Scientist: The target is GTP pyrophosphokinase from Bacillales, possibly just one domain of it: VRIVTSFIDDVYKLKEHIEQREDIRMIRVKDYIQDPKMSGYKSLHLIVETQVILSNEIIWVPAEIQIRTSAMDFWASTEHKLNYKYQGETIPEDAQQQLIELAKASSLMDKEMSRLRTKLLAN

The starting nanobody, numbered sequentially along the chain, is: EVQLQASGGGFVQPGGSLRLSCAASGATSSIAIMGWFRQAPGKEREFVSAILMLASDFHYYADSVKGRFTISRDNSKNTVYLQMNSLRAEDTATYYCAWLAVGSSSDASLYWGQGTQVTVSS

Here is the predicted structure of the unmutated complex.
């Protein structure tokens, strides 16, 4: 399951809301926003078990929830298209550098969106 | 210093179409993203679509507009377009274009246009 937000703070607010649900068990948190992958990938991954109620029993089903901003999702979409173009082989060095620069742009957009929210709330 | 001029907004009935454009001047970056955002009264600004201003035609859409909006570019004019089809009342907002430039400088560069109003009402 993928969830896309407009603001980086909302990524963590959703994590908190999920943590408070009794029908979800938090198994592992992988925070690639704080510790991005070497490729430039950023996202928050929640590995969970969710409760499913059947007629006579309750079972726990494994799931992964991925939460990220629109800017992070654009980056991930671009990397995916590049991997498809090169059929899963190593992306050329110049394309890899462009992805790194796009990751910087993604971070700048997320900072600006946060700034706009703070400005709106302060007024 | 990048300056952005957005145009093409207006009034339209539900199901109608509009085409927005945004022209950038003063751009010097080798890598840039142009995007569209929108903001309705009393609501926070939200992402609509973006396109990479390089040789590759990489683009991205918010889920709420996929299949209805198409982003395109003309690099010779440093201009992006947003074709908005099948418009709905909830698309009513001020639409802002943004230019995101990345360089080796310590200051990241993001520029906003003044916005153009889109109103969808019967």
């Amino acid at each position: 399951v993928r969830i896309v937000t407009s603001f980086i703070d909302d990524v963590y607010k959703l994590k908190e809301h999920i943590e408070q649900r009794e029908d979800i068990r938090m198994i592992r948190v992988k925070d690639y926003i704080q510790d991005p992958k070497m490729s430039g990938y950023k996202s928050l991954h929640l590995i969970v078990e969710t409760q499913v109620i059947l007629s006579n029993e309750i079972i726990w089903v494994p799931a992964e929830i991925q939460i990220r901003t629109s800017a992070m999702d654009f980056w991930a979409s671009t990397e995916h298209k590049l991997n498809y173009k090169y059929q899963g082989e190593t992306i050329p060095e110049d394309a890899q550098q462009q992805l790194i620069e796009l990751a910087k742009a993604s971070s700048l957009m997320d900072k600006e969106m946060s700034r706009l929210r703070t400005k709106l709330l302060a007024n | 210093e990048v300056q952005l001029q957005a145009s093409g907004g207006g009034f339209v009935q539900p199901g109608g179409s509009l085409r927005l454009s945004c022209a950038a001047s003063g751009a010097t970056s080798s890598i840039a993203i142009m995007g569209w955002f929108r903001q309705a009264p009393g609501k926070e600004r939200e992402f609509v679509s973006a396109i990479l201003m390089l040789a590759s035609d990489f683009h991205y859409y918010a889920d709420s507009v996929k299949g209805r909006f198409t982003i395109s570019r003309d690099n010779s004019k440093n201009t992006v377009y947003l074709q908005m089809n099948s418009l709905r009342a909830e698309d009513t907002a001020t639409y802002y274009c943004a230019w995101l430039a990345v360089g080796s400088s310590s200051d990241a560069s993001l520029y906003w246009g003044q916005g153009t109003q889109v109103t969808v009402s019967s």

Colleague: Every structure and outcome here comes from prediction, with no affinity ever measured.

Scientist: Does the binder mutation Phe58Trp damage the interface?

Colleague: Yes, predicted binding suffers badly. Phe58, in CDR2, rests against Thr78, Lys81 and Leu82 on a target helix. With tryptophan, no reliable binding arrangement emerges, perhaps because the larger ring doesn't fit.

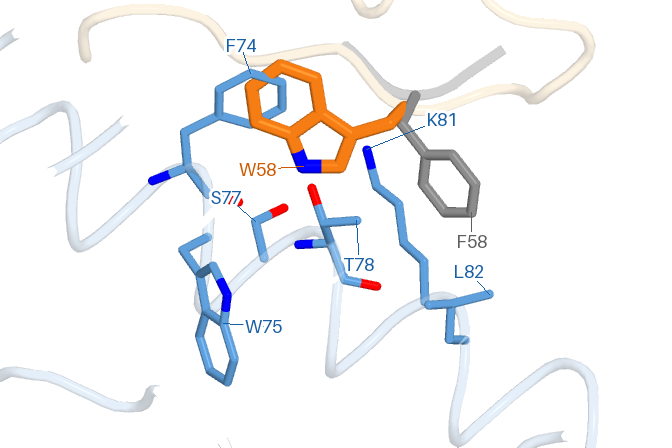
Phe58Trp laid onto the baseline's pose near Thr78, Lys81 and Leu82, with the old side chain gray, the new one orange and target residues blue. The close-ups each come from a single predicted structure, whose polar contacts are dashed; the description keeps to bonds found in a majority of the models.

Scientist: How does binding shift, if at all, with Leu110Val?

Colleague: It shifts upward in the prediction, making this the baseline. In CDR3, leucine touches the target's Leu108, Met109 and Glu112; valine gives up Met109. Elsewhere, binder Ser56 gains a backbone hydrogen bond to target Gln98, while binder His59 loses one to target Lys81. The shorter side chain may let the nanobody settle differently.

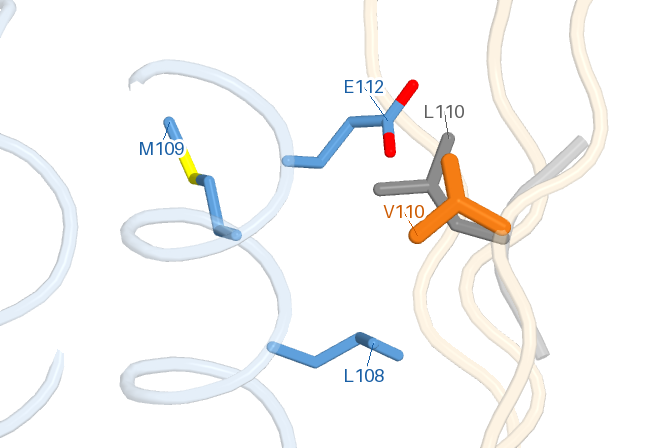
Leu110Val beside the target's Leu108, Met109 and Glu112.

Scientist: On this new baseline, would Phe58Trp be preferred?

Colleague: No, the baseline is predicted to bind far better. Phe58 now lies against the target's Thr78 and Leu82, and tryptophan again leaves the complex without a dependable model, suggesting a persistent size limit.

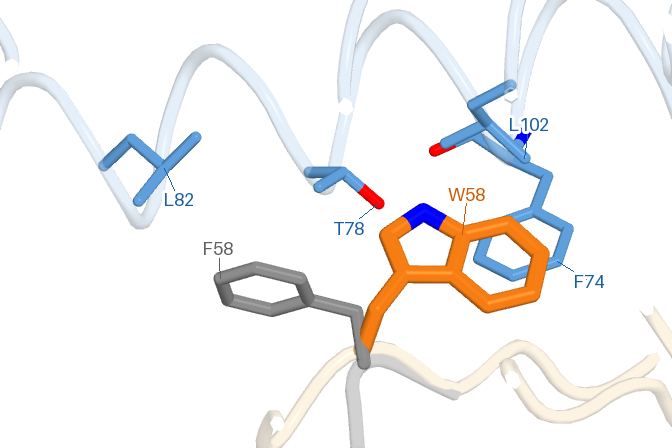
Phe58Trp laid onto the baseline's pose near the target's Phe74, Thr78 and Leu82.

Scientist: What happens to binding with Phe58Ile?

Colleague: It probably stays level, so Phe58 remains. Isoleucine keeps the target's Thr78 and trades Leu82 for Phe74. Binder Asp63 gains a salt bridge to target Arg2, but other binder contacts with Gln98 and Leu102 drop away. An aromatic ring appears optional here.

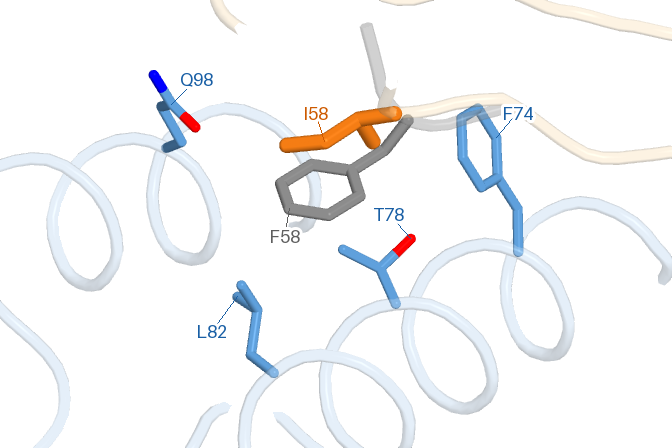
Phe58Ile among the target's Phe74, Thr78 and Leu82.

Scientist: Does Ser56Glu harm the interface?

Colleague: No, binding likely holds, and the baseline stands. This CDR2 serine hydrogen-bonds to the target's Gln98. Glutamate instead forms a salt bridge with target Lys85, and binder His59 regains its bond to Lys81, plausibly an even exchange.

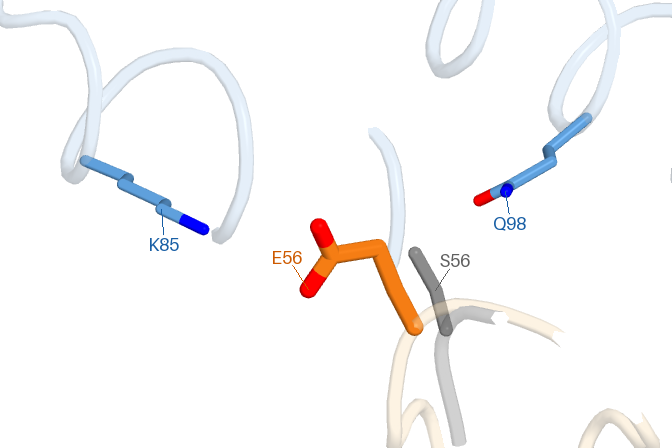
Ser56Glu with the target's Lys85 and Gln98.

Scientist: Which way does binding move, if at all, with Leu100Trp?

Colleague: Sharply downward, by prediction. Leu100, in CDR3, sits against Met109 on a target helix. The tryptophan design cannot be placed with confidence, possibly because its double ring is too bulky.

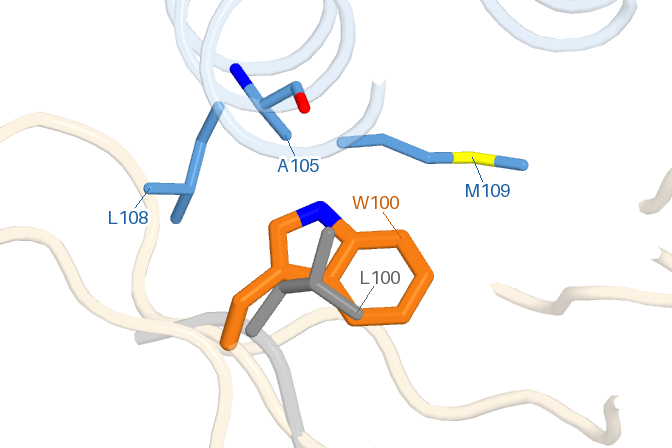
Leu100Trp laid onto the baseline's pose near the target's Ala105, Leu108 and Met109.

Scientist: Would Ser56Gly engage the target better than the baseline?

Colleague: No, it is expected to bind worse. Serine's hydrogen bonds to target Gln98 give way to a glancing touch, although binder Ala55 and Phe58 pick up contacts with Gln98. Since glutamate loses those bonds without penalty, glycine's extra flexibility may be the problem.

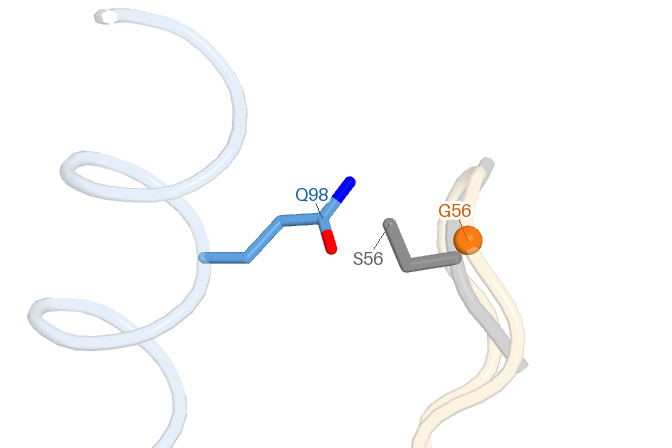
Ser56Gly beside the target's Gln98.

Scientist: What becomes of binding with Leu100Phe?

Colleague: It probably improves, and this design becomes the baseline. Leucine meets only the target's Met109, whereas phenylalanine also reaches Leu108 and Glu112, and binder Val102 gains contact with Leu108. A single flat ring seems to cover this largely nonpolar helix face without tryptophan's bulk.

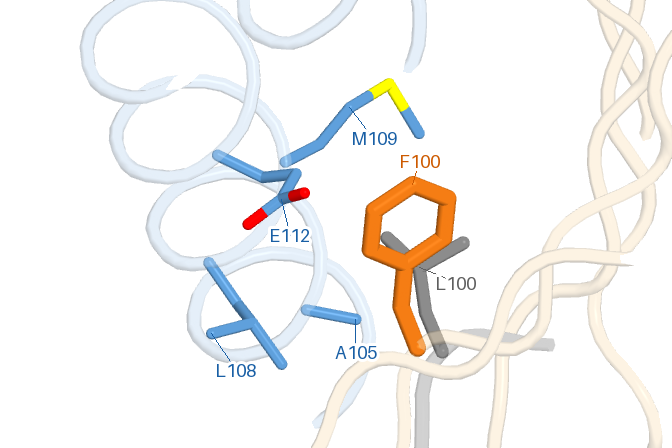
Leu100Phe against the target's Leu108, Met109 and Glu112.

Scientist: Does Leu52Glu weaken the interface?

Colleague: Yes, modelled binding suffers severely. Leu52, in CDR2, only grazes the target's Phe74 and Gln98. Glutamate lies against target Leu102 and the nanobody shifts, losing binder Ser56's hydrogen bonds to Gln98 and binder Phe37's contact with Met109. A charge on this greasy surface is probably costly, because it must shed water.

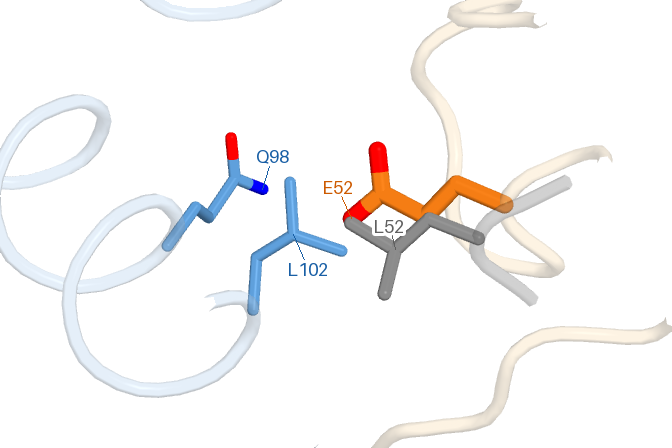
Leu52Glu near the target's Gln98 and Leu102.

Scientist: Does binding shift with Ser56Met?

Colleague: Not appreciably in the prediction, so serine stays. Methionine keeps the backbone hydrogen bond to target Gln98 and replaces the hydroxyl's bond with packing against Ala95 and Gln98. Binder Val102 loses target Leu108, and the changes apparently balance.

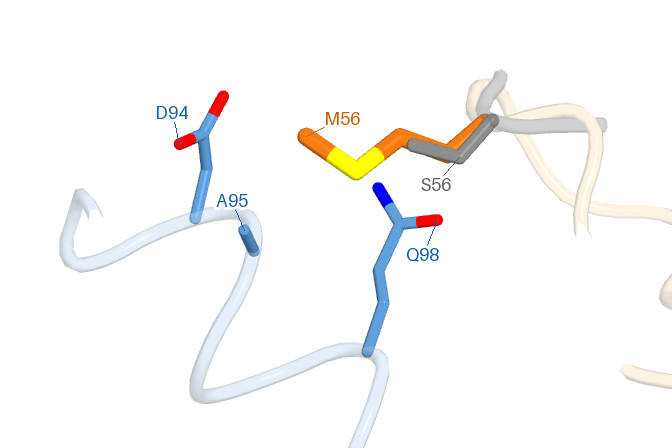
Ser56Met beside the target's Asp94, Ala95 and Gln98.

Scientist: Would Ala108Gly be favored over the baseline?

Colleague: No, neither is predicted to bind better, so alanine stays. Removing this CDR3 methyl group leaves little contact with the target's Leu108. Binder Phe37 and Phe47 also lose target Met109, and binder Val102 loses Leu108. The contacts don't explain why this costs so little.

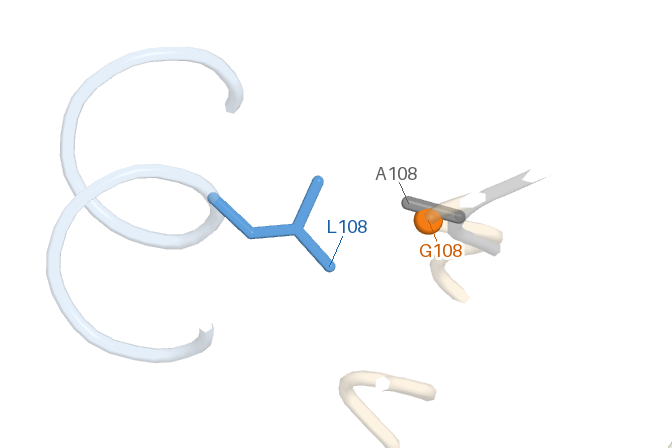
Ala108Gly next to the target's Leu108.

Scientist: What does Ile51His do to binding?

Colleague: It probably stays level, and the baseline is kept. At this CDR2 position, isoleucine and histidine both just brush the target's Phe74, so the added polarity presumably has little to act on.

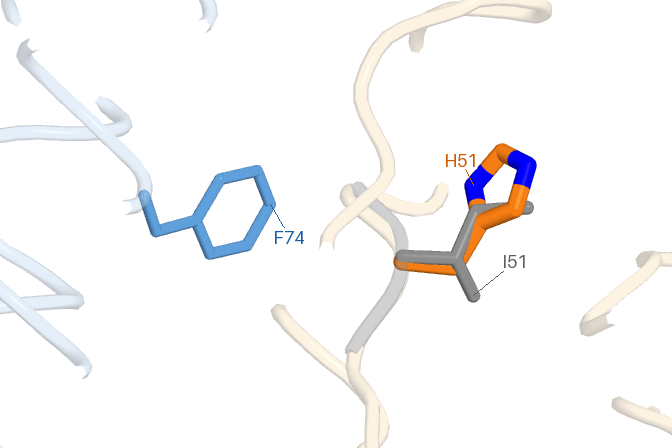
Ile51His near the target's Phe74.

Scientist: Does Ile51Met hurt the interface?

Colleague: No, binding likely holds, with no gain to carry forward. Methionine, like isoleucine, scarcely reaches the target's Phe74. Binder Leu52 gains contact with target Gln98, while binder Val102 loses Leu108. Position 51 looks peripheral to binding.

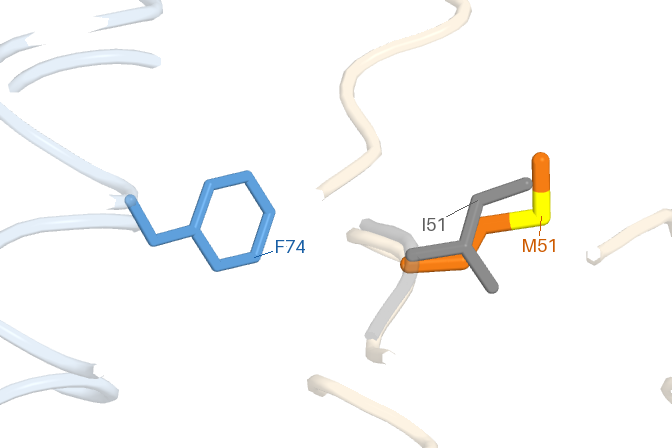
Ile51Met near the target's Phe74.

Scientist: How does binding respond to Ala55Tyr?

Colleague: It isn't expected to shift, so Ala55 remains. In CDR2, alanine only skims the target's Gln98, and tyrosine lies against it. However, binder Leu54 loses Gln98 and binder Val102 loses Leu108, so the ring may merely redistribute contact.

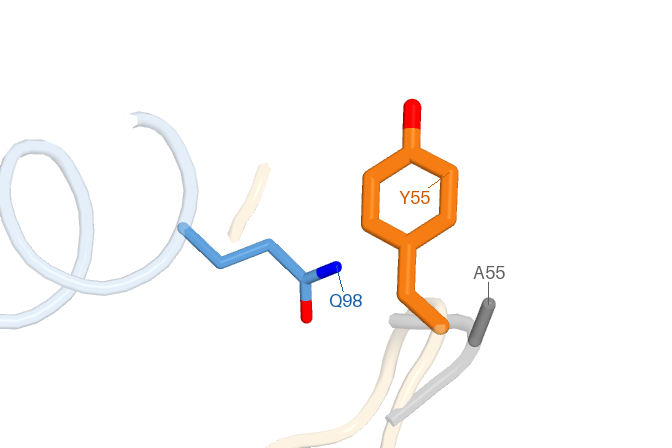
Ala55Tyr beside the target's Gln98.

Scientist: Would Ser56Ala be the better choice?

Colleague: No, the designs are predicted to bind about equally, and the baseline stays. Alanine lacks serine's side-chain hydrogen bond to target Gln98 but keeps the backbone one. The hydroxyl looks dispensable, which fits the idea that glycine's trouble is flexibility.

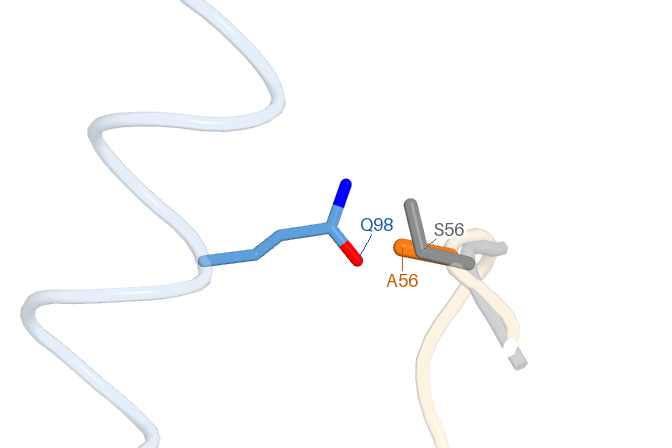
Ser56Ala beside the target's Gln98.

Scientist: What happens when the binder carries Leu54Ser?

Colleague: Binding probably stays level, so leucine is retained. This CDR2 leucine leans on the target's Gln98, which serine hardly reaches. Nonpolar contact with that polar side chain seems to contribute little.

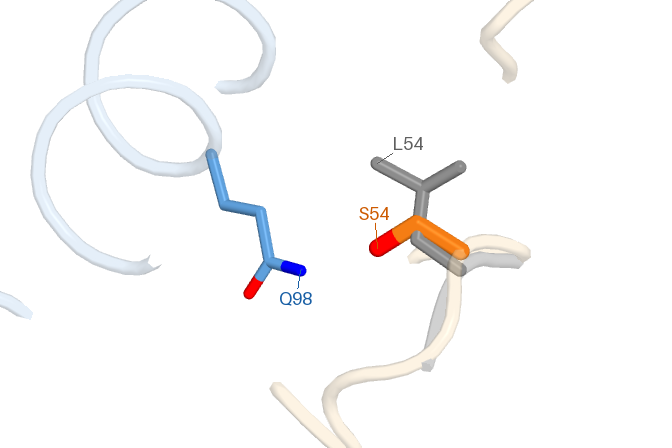
Leu54Ser near the target's Gln98.

Scientist: Does Phe100Met damage the interface?

Colleague: Yes, predicted binding falls steeply. Phenylalanine spans the target's Leu108, Met109 and Glu112, while methionine yields no trustworthy complex. Leucine supports one without a ring, so methionine's slender, flexible shape may be at fault, though the contacts can't settle that.

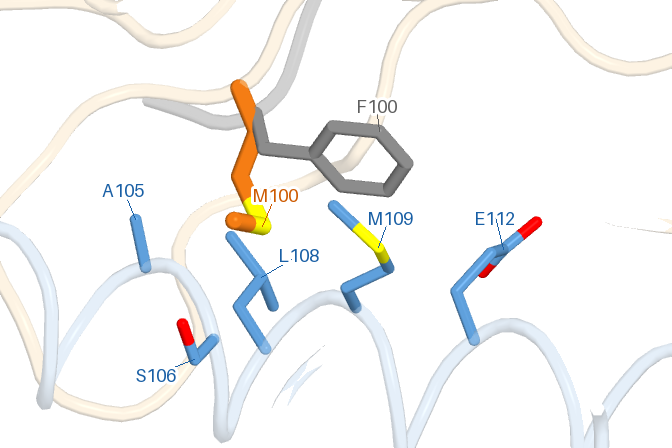
Phe100Met laid onto the baseline's pose near the target's Leu108, Met109 and Glu112.

Scientist: Is there any shift with Ala101Thr?

Colleague: Essentially none is predicted, and the baseline stands. In CDR3, alanine and threonine alike make only marginal contact with the target's Leu108, and binder Val102 loses its contact there. The added hydroxyl appears to find no partner on the target.

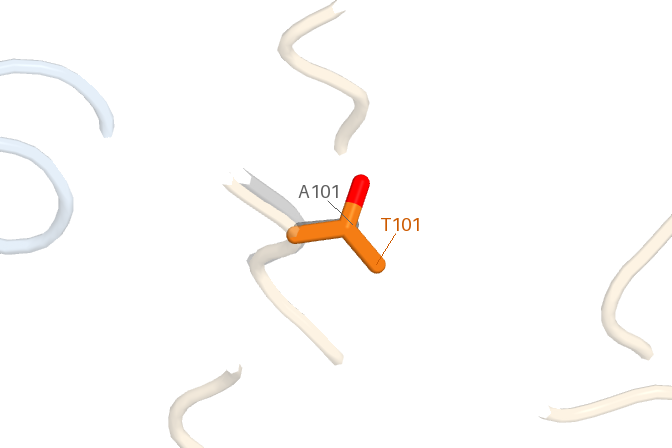
Ala101Thr, with no target residue close enough to be drawn.

Scientist: Which design comes out best overall?

Colleague: The one carrying Leu110Val and Leu100Phe. It has a confidently modelled interface and is predicted to bind far better than the start: EVQLQASGGGFVQPGGSLRLSCAASGATSSIAIMGWFRQAPGKEREFVSAILMLASDFHYYADSVKGRFTISRDNSKNTVYLQMNSLRAEDTATYYCAWFAVGSSSDASVYWGQGTQVTVSS

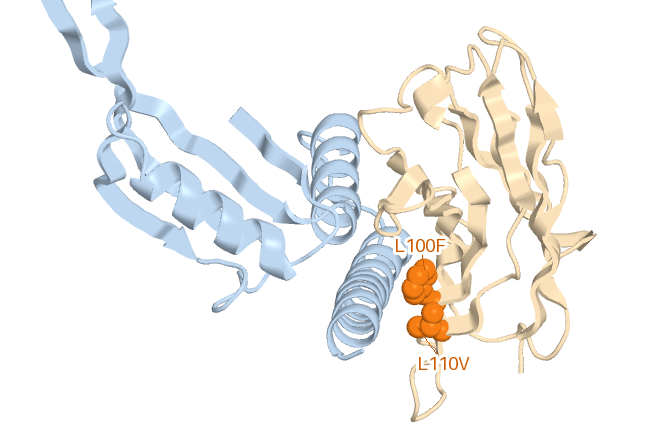
The final complex, with the target pale blue, the binder pale orange and the side chains that differ from the start as orange spheres.

Scientist: So what does this target want from a binder?

Colleague: The predictions favor well-fitted nonpolar side chains against its helices. Over the target's Leu108, Met109 and Glu112, they prefer phenylalanine at binder position 100 and compact valine at 110. Against the target's Phe74, Thr78 and Leu82, position 58 takes a medium-sized hydrophobic residue, either phenylalanine or isoleucine.

The framework contributes too, though no mutation tests it. Binder Phe37 and Phe47 meet target Met109, Tyr60 hydrogen-bonds to target Asp73, Trp112 to target Glu112, and Glu44 forms a salt bridge with target Arg117.

Binder positions 51, 54, 55, 101 and 108 tolerate the mutations tried without predicted gain, and 56 accepts serine, alanine, methionine or glutamate. The predictions argue against tryptophan at 58 or 100, methionine at 100, glycine at 56 and glutamate at 52, where the uncharged leucine is favored despite its light contact.